# Fitting a minibinder to the helices of FliJ

A phenylalanine sits amid a helical patch on the flagellar protein FliJ from Pseudomonadota, in the company of tyrosines, leucines and positively charged side chains. This patch is the target of a 75-residue minibinder.

Target sequence: MASRSQLETLIDLAQRETDDAAKRLGAALKAVDDSQQKLDMLANYREDYAQRFQATMADGMTPMAYRNFQAFMGKLDSAILGQQEVVNFARVRSDQEKTAWQAAERKRMSYTTLDTRAQEHALKLENKRDQKAMDEHAARQAYYKR

Starting binder: SVEDHQEEFFRIARVIVADLERRLAATDDPDEIEAIKADFQADLANAELLAPGSGAWDDAELRRQIERIERRALS

Co-folded model of the target and the binder:
């Protein structure tokens, strides 16, 4: 059975591991948010271009202008697909870091539970000693009354 | 940072430049080269329409890459 000093050392080490995992998870979540914002911006660019094209069509459009629209729309779609892959990778990474953080937290909690049980056991032993001393005092008092 | 935002705004530009490089590498025909360069200029104009003054085309590294690609096409 681990001593209180050994448990305190294990808790300290587990706390450091949990803190490190939390930092990595935080960075991974930020990467998801940053990459999603960039994807949203590209989607907005595509929408703006489509709206400009619709306005140009209403005024009449040459075959060359239509071909240029289709070609550039394809390049916007390619950029969006590339950014979608970045977002997907960031989400997978954040899931991995979340799993690692949960494992570190479970380990920390198990040591804390053992420490709590050790503290409770020590208190029970102290209470038994205090109650024994009080019972001996009371018995001594009763003996000398007469 | 501003540099980080400019790089991620450059994703459209990188697609345009990659297409330019791929197409120019596939031909030595002067007429095709001029058509490819005209398509590239149209792509740049469309990109500027969407993000005017973004600074994406002012990036020194991107401009050097474009210059290298254009020099290869003229040689």
């Amino acid at each position: 059975m681990a001593s209180r000093s050994q448990l305190e050392t294990l808790i300290d080490l587990a706390q450091r591991e949990t803190d490190d995992a939390a930092k990595r998870l935080g960075a991974a979540l930020k990467a998801v948010d940053d990459s999603q914002q960039k994807l949203d911006m590209l989607a907005n660019y595509r929408e703006d271009y489509a709206q400009r094209f619709q306005a140009t069509m209403a005024d009449g459009m040459t075959p060359m202008a239509y071909r240029n629209f289709q070609a550039f729309m394809g390049k916007l779609d390619s950029a969006i697909l590339g950014q979608q892959e970045v977002v997907n990778f960031a989400r997978v990474r954040s899931d991995q870091e979340k799993t690692a953080w949960q494992a570190a937290e479970r380990k920390r909690m198990s040591y804390t539970t053992l420490d709590t049980r050790a503290q409770e056991h020590a208190l029970k032993l102290e209470n038994k000693r205090d109650q024994k001393a009080m019972d001996e005092h009371a018995a001594r008092q009763a003996y000398y009354k007469r | 940072s501003v540099e980080d935002h400019q790089e991620e705004f450059f994703r459209i530009a990188r697609v345009i430049v990659a297409d330019l490089e791929r197409r120019l590498a596939a031909t030595d025909d002067p007429d095709e080269i001029e058509a490819i360069k005209a398509d590239f200029q149209a792509d740049l104009a469309n990109a500027e329409l969407l993000a005017p003054g973004s600074g994406a085309w002012d990036d020194a590294e991107l401009r050097r890459q474009i210059e290298r690609i254009e020099r290869r096409a003229l040689s």

All structures and binding outcomes here are computed rather than measured. Each design is built from and compared with the best so far, called the reference, and its substitutions carry forward only if it takes over that role.

## The two contact helices

Problem: What does E8V do on the binder's first helix?

Solution: It comes out far ahead in the prediction and becomes the reference. Glu8 touches only target Lys38, whereas Val8 also reaches Met41, Leu42 and Tyr45, and binder Asp4 gains contact with target Met41. This largely hydrophobic patch probably suits a nonpolar side chain better than a carboxylate.

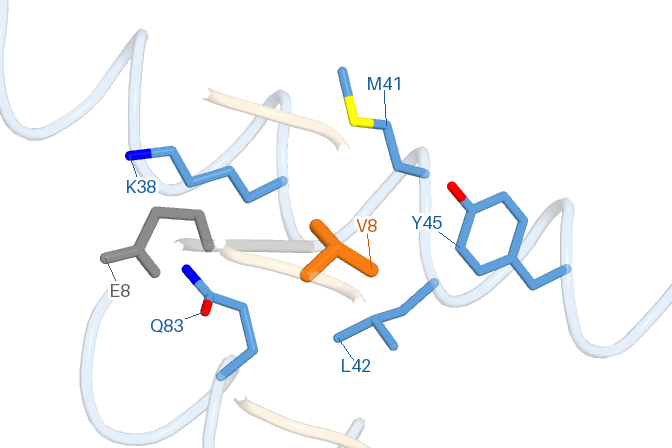
E8V, with the old side chain gray, the new one orange, and target Lys38, Met41, Leu42, Tyr45 and Gln83 blue. Only one of the repeated predictions is pictured each time, with dashes for its possible hydrogen bonds; the description keeps to bonds found in a majority of the models.

Problem: How does I16Q fare, further along that helix?

Solution: The design falls far behind, with no reliable bound structure predicted. Ile16 only grazes target Phe72 and Lys75, so its contacts hardly explain the drop. It may help support the binder's own fold.

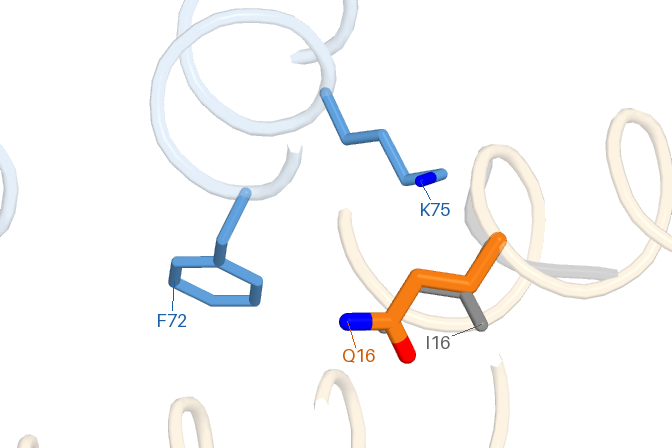
I16Q beside target Phe72 and Lys75.

Problem: What happens with L50V, on the second helix?

Solution: The prediction is about level, and Leu50 stays. Leucine lies against target Tyr45, Phe72 and Leu76, the shorter valine against Tyr49 and Phe72. Binder His5 loses its packing against target Tyr45, but new contacts from binder Leu49 and Ala51 may compensate.

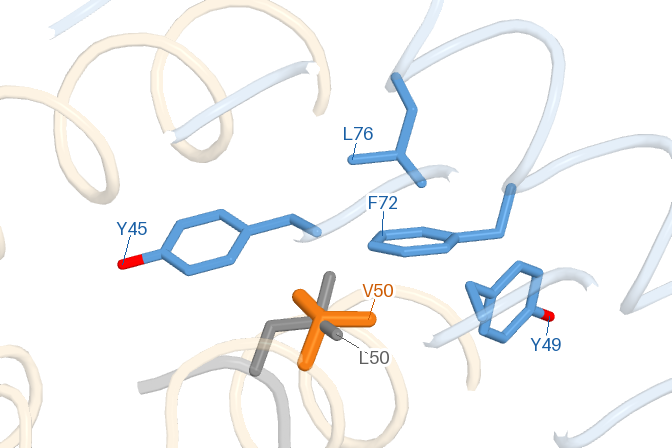
L50V among target Tyr45, Tyr49, Phe72 and Leu76.

Problem: What about H5N and E7P on the first helix, together with L50Y?

Solution: This design comes out far behind in the prediction. Asn5 leaves target Met41 and Tyr45 for Asp34 and Lys38. Pro7 loses the salt bridge to target Lys38 and may distort the helix, while Tyr50 trades hydrophobic neighbours for target Asp48, Tyr49 and Arg52. Any of these could contribute.

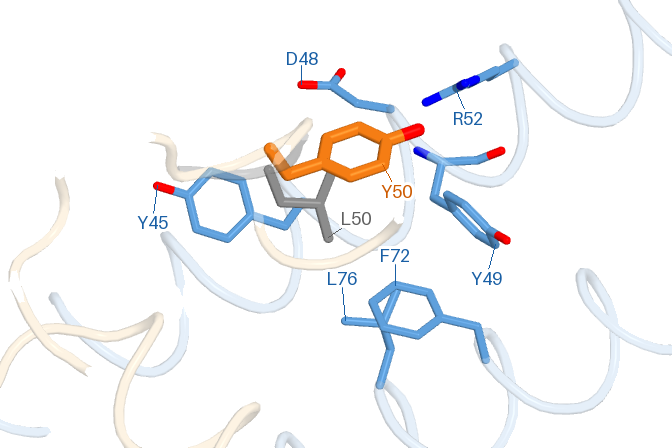
L50Y with target Tyr45, Asp48, Tyr49, Arg52, Phe72 and Leu76.

Problem: How do H5F, R11V and L50I perform together?

Solution: The prediction puts them behind. Ile50 keeps leucine's contacts, but Phe5 cannot hydrogen-bond to target Tyr45, and Val11, on the first helix, loses arginine's hydrogen bond to target Gln83 and most of its packing. Those losses are plausible causes, though neither is isolated.

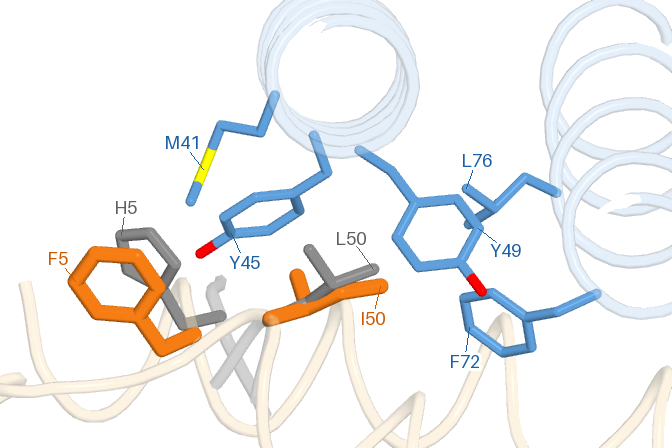
L50I and H5F with target Met41, Tyr45, Tyr49, Phe72 and Leu76.

## The charged rim and the hydrophobic centre

Problem: What does L49D do on the second helix?

Solution: It comes out ahead in the prediction and is the new reference. Both side chains merely brush target Arg52, so packing explains little; attraction between opposite charges may help. Elsewhere, binder Ile16 settles against target Lys75, while binder His5 and Arg11 lose some packing.

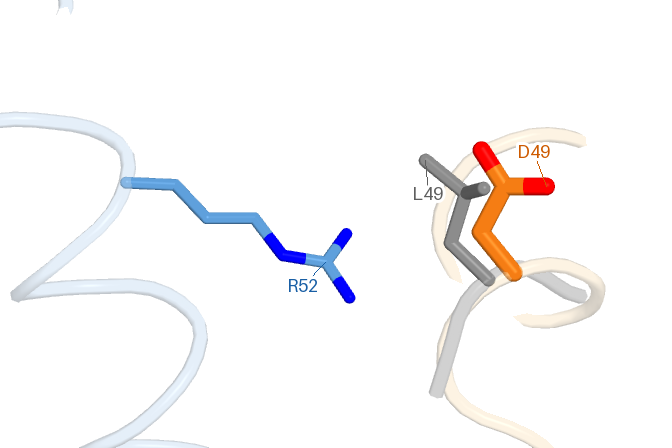
L49D near target Arg52.

Problem: Where do H5N, I12E and A47T, spread over both helices, leave the design?

Solution: Far behind, and without a trustworthy predicted pose. Binder Ile12 normally nestles among target Leu42, Tyr45, Phe72 and Leu76, where burying a charge is probably costly. The other substitutions also alter interface residues, so the cause remains uncertain.

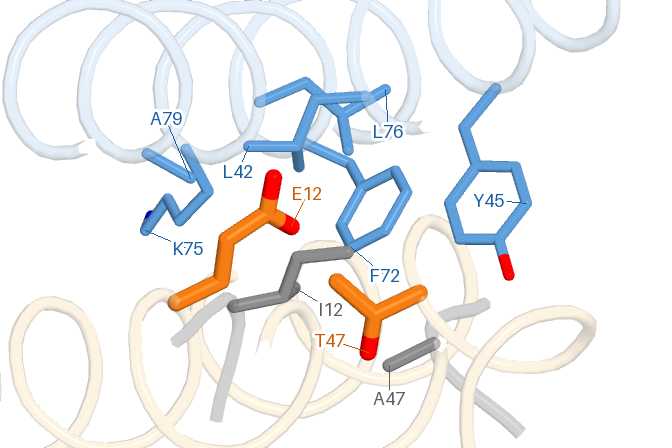
I12E and A47T, laid onto the earlier design's pose, with target Leu42, Tyr45, Phe72 and Leu76.

Problem: What follows from combining E7K, D19A and L50V?

Solution: The combination lands far behind in the prediction. On the first helix, Lys7 and Ala19 give up salt bridges to target Lys38 and Lys75, respectively. Since L50V alone is about neutral on an earlier reference, the lost charge pairing is the likelier cause.

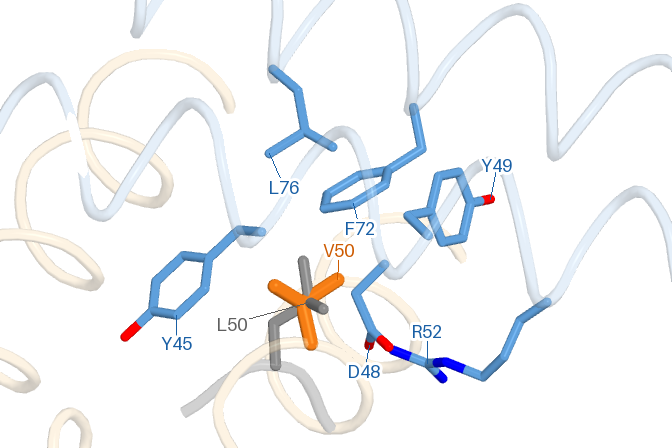
L50V with target Tyr45, Tyr49, Phe72 and Leu76.

Problem: Does A45Q, on the second helix, make a difference?

Solution: It comes out about even in the prediction and is not kept. Neither side chain makes lasting contact with FliJ, which probably explains the indifference.

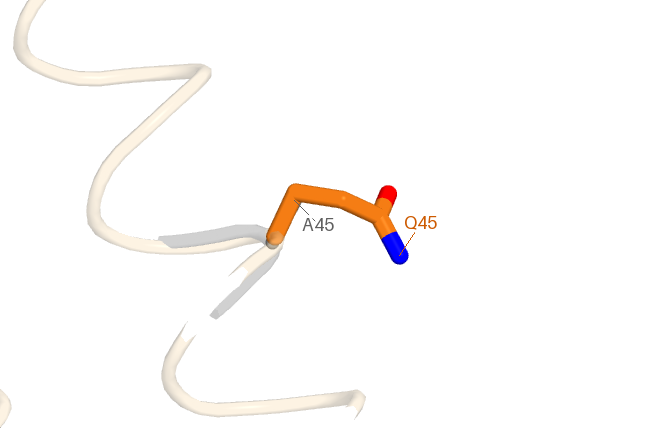
A45Q, with no target residue close enough to draw.

## Around the target's tyrosines

Problem: What does H5N do by itself?

Solution: The prediction places it far behind. Asn5 still hydrogen-bonds to target Tyr45 but loses histidine's packing against target Met41. Binder Asp4 also parts from target Lys38, and binder Ile12 from target Tyr45. The hydrogen bond alone seems insufficient, and this substitution could account for much of the drop in the earlier designs containing it.

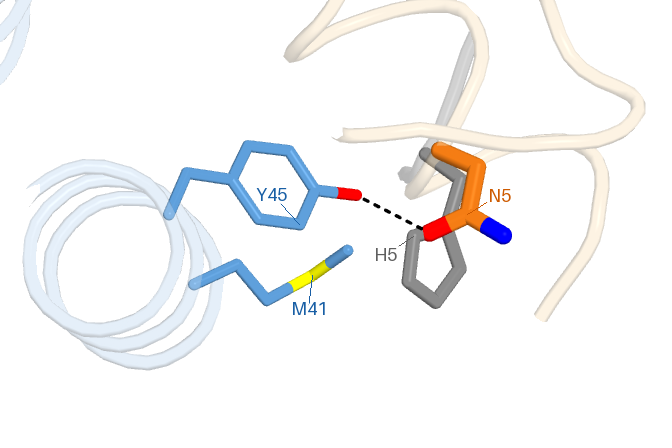
H5N beside target Met41 and Tyr45.

Problem: How do E7D, A47L and the loop substitution A51F fare together?

Solution: They come out ahead in the prediction, and all three enter the reference. Asp7 preserves the salt bridge to target Lys38, Leu47 takes alanine's place against target Phe72, and Phe51 reaches target Tyr45, where Ala51 has no stable contact. The added hydrophobic surface may outweigh binder Asp4's lost salt bridge and reduced packing by binder Ile12 and Leu50, but no single substitution can take the credit.

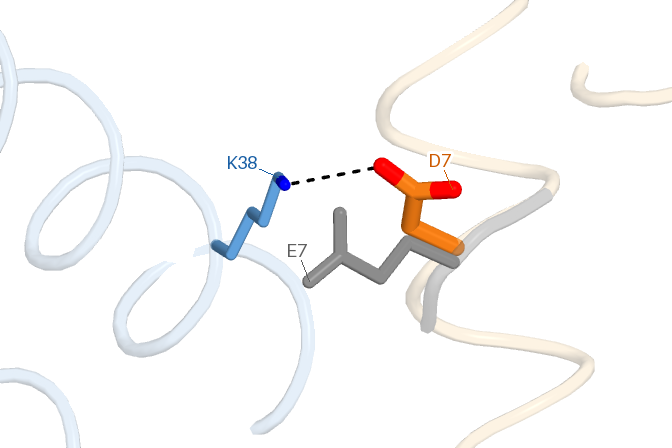
E7D beside target Lys38.

Problem: What is the effect of D49Q?

Solution: The prediction hardly moves, so Asp49 stays. In this reference it has a backbone hydrogen bond with target Arg52, which Gln49 only skims. Negative charge thus seems dispensable here, and the gain from L49D may instead reflect replacing leucine with something polar.

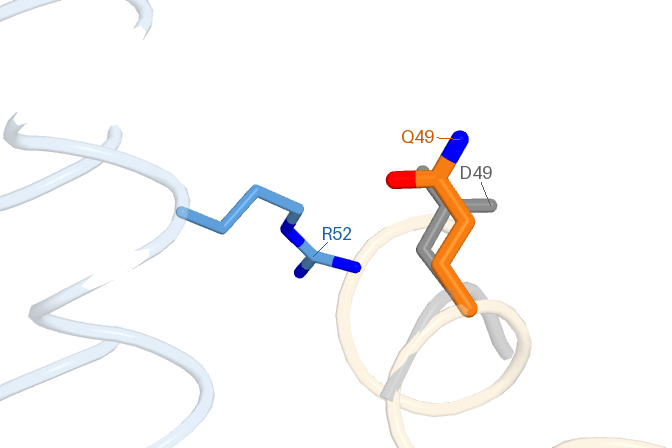
D49Q near target Arg52.

Problem: What happens with H5I, N46W on the second helix and P52E in the loop?

Solution: The design trails far behind, and the prediction finds no convincing placement. Ile5 cannot make histidine's hydrogen bond to target Tyr45, and bulky Trp46 may crowd target Tyr49 and Phe72. Binder Pro52 has no persistent target contact, but could shape the loop. These effects cannot be separated.

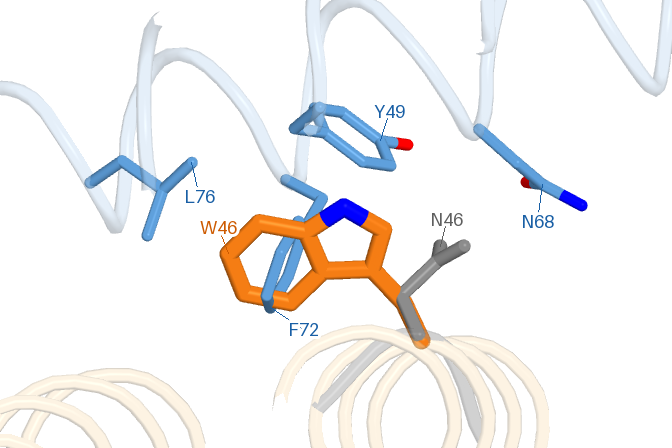
N46W, laid onto the earlier design's pose, with target Tyr49, Asn68, Phe72 and Leu76.

## Beside target Met41 and Phe72

Problem: How does D4G fare, near the start of the first helix?

Solution: It draws about level in the prediction, and the reference stands. Asp4 rests against target Lys38 and Met41, which glycine scarcely reaches, so that packing appears to contribute little.

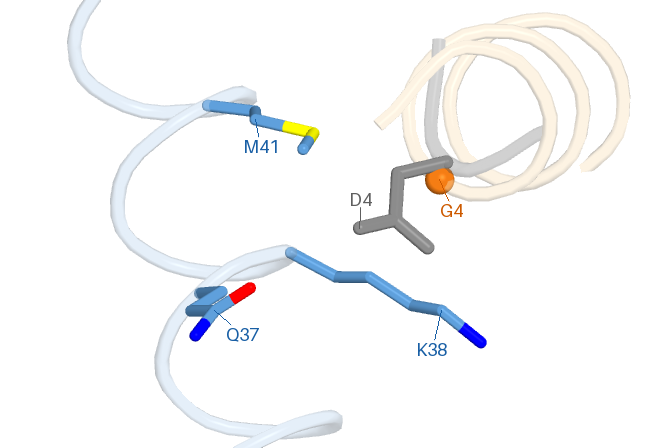
D4G with target Gln37, Lys38 and Met41.

Problem: What does N46L change?

Solution: The predicted result is roughly a tie, so it is not carried forward. Asn46 hydrogen-bonds to target Tyr49 and touches Phe72, whereas Leu46 lies against target Asn68, Phe69 and Phe72. New packing may offset the missing bond.

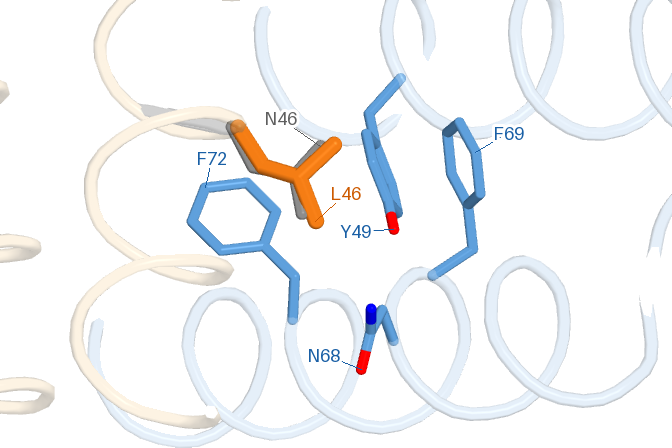
N46L with target Tyr49, Asn68, Phe69 and Phe72.

Problem: And N46H, at the same position?

Solution: This also comes out about even in the prediction, leaving Asn46 in place. Histidine reproduces the hydrogen bond to target Tyr49 and the packing against Tyr49 and Phe72, apparently doing the same job.

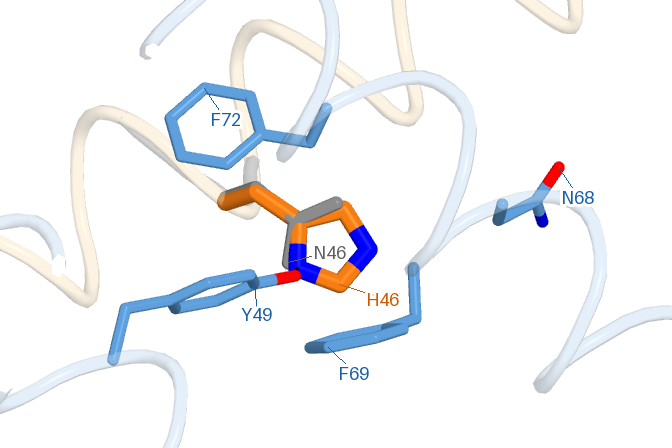
N46H with target Tyr49, Asn68, Phe69 and Phe72.

Problem: How does the first helix respond to D4Q, V8Y and R11L?

Solution: The design comes out far behind in the prediction. Gln4 only brushes target Gln37, Tyr8 loses valine's contact with target Leu42, and Leu11 abandons target Ala79 and Gln83 for Leu42. Because binder position 4 tolerates glycine, suspicion falls mainly on tyrosine's bulk or arginine's lost hydrogen bond.

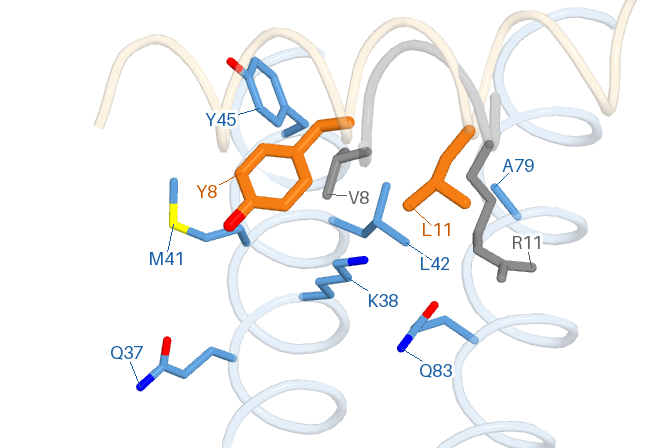
V8Y and R11L with target Lys38, Met41, Leu42, Tyr45, Ala79 and Gln83.

Problem: Where does V8I land?

Solution: About level in the prediction, so Val8 remains. Isoleucine meets the same target residues, Lys38, Met41, Leu42 and Tyr45, suggesting that either branched hydrophobic side chain fits.

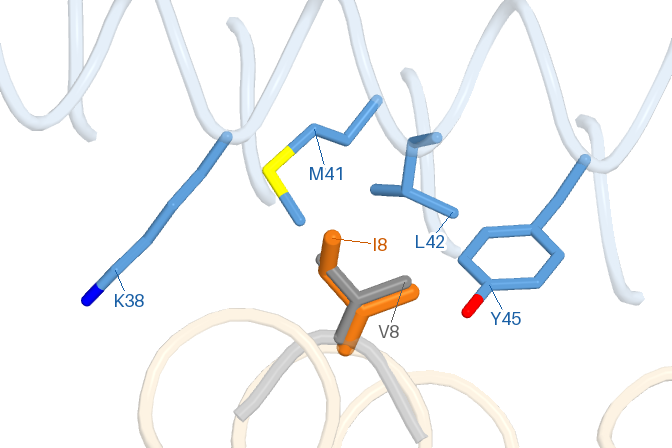
V8I with target Lys38, Met41, Leu42 and Tyr45.

## The whole interface

The best design carries E7D, E8V, A47L, L49D and A51F. It comes out far ahead of the start in the prediction, with a confidently modelled interface.

Final binder: SVEDHQDVFFRIARVIVADLERRLAATDDPDEIEAIKADFQADLANLEDLFPGSGAWDDAELRRQIERIERRALS

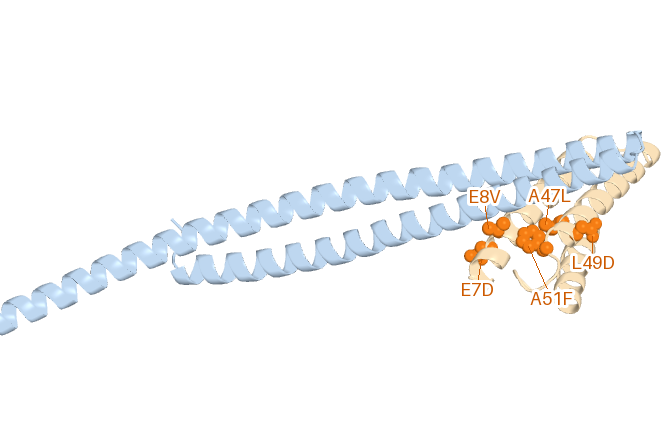
The final complex, with the target pale blue, the binder pale orange and side chains that differ from the start as orange spheres.

On the binder's first helix, the predictions favor valine or isoleucine at position 8, facing target Met41, Leu42 and Tyr45. They also favor His5, which combines packing with a hydrogen bond, and Ile16. Evidence from combined substitutions, which is less direct, supports hydrophobic Ile12, Arg11 reaching target Gln83, and acidic side chains at binder positions 7 and 19 opposite target Lys38 and Lys75.

On the second helix and loop, they favor hydrophobic cover for FliJ's aromatic residues: leucine or valine at binder position 50, and Leu47 with Phe51, tested only alongside Asp7. Binder position 49 does well with polar aspartate or glutamine, while positions 4, 45 and 46 allow some variety.

The predictions argue most clearly against glutamate at binder position 8, asparagine at 5 and glutamine at 16. More tentatively, they advise against burying a charge at 12, placing proline at 7, removing the salt bridges to the target's lysines, or putting large aromatic rings at 8, 46 or 50.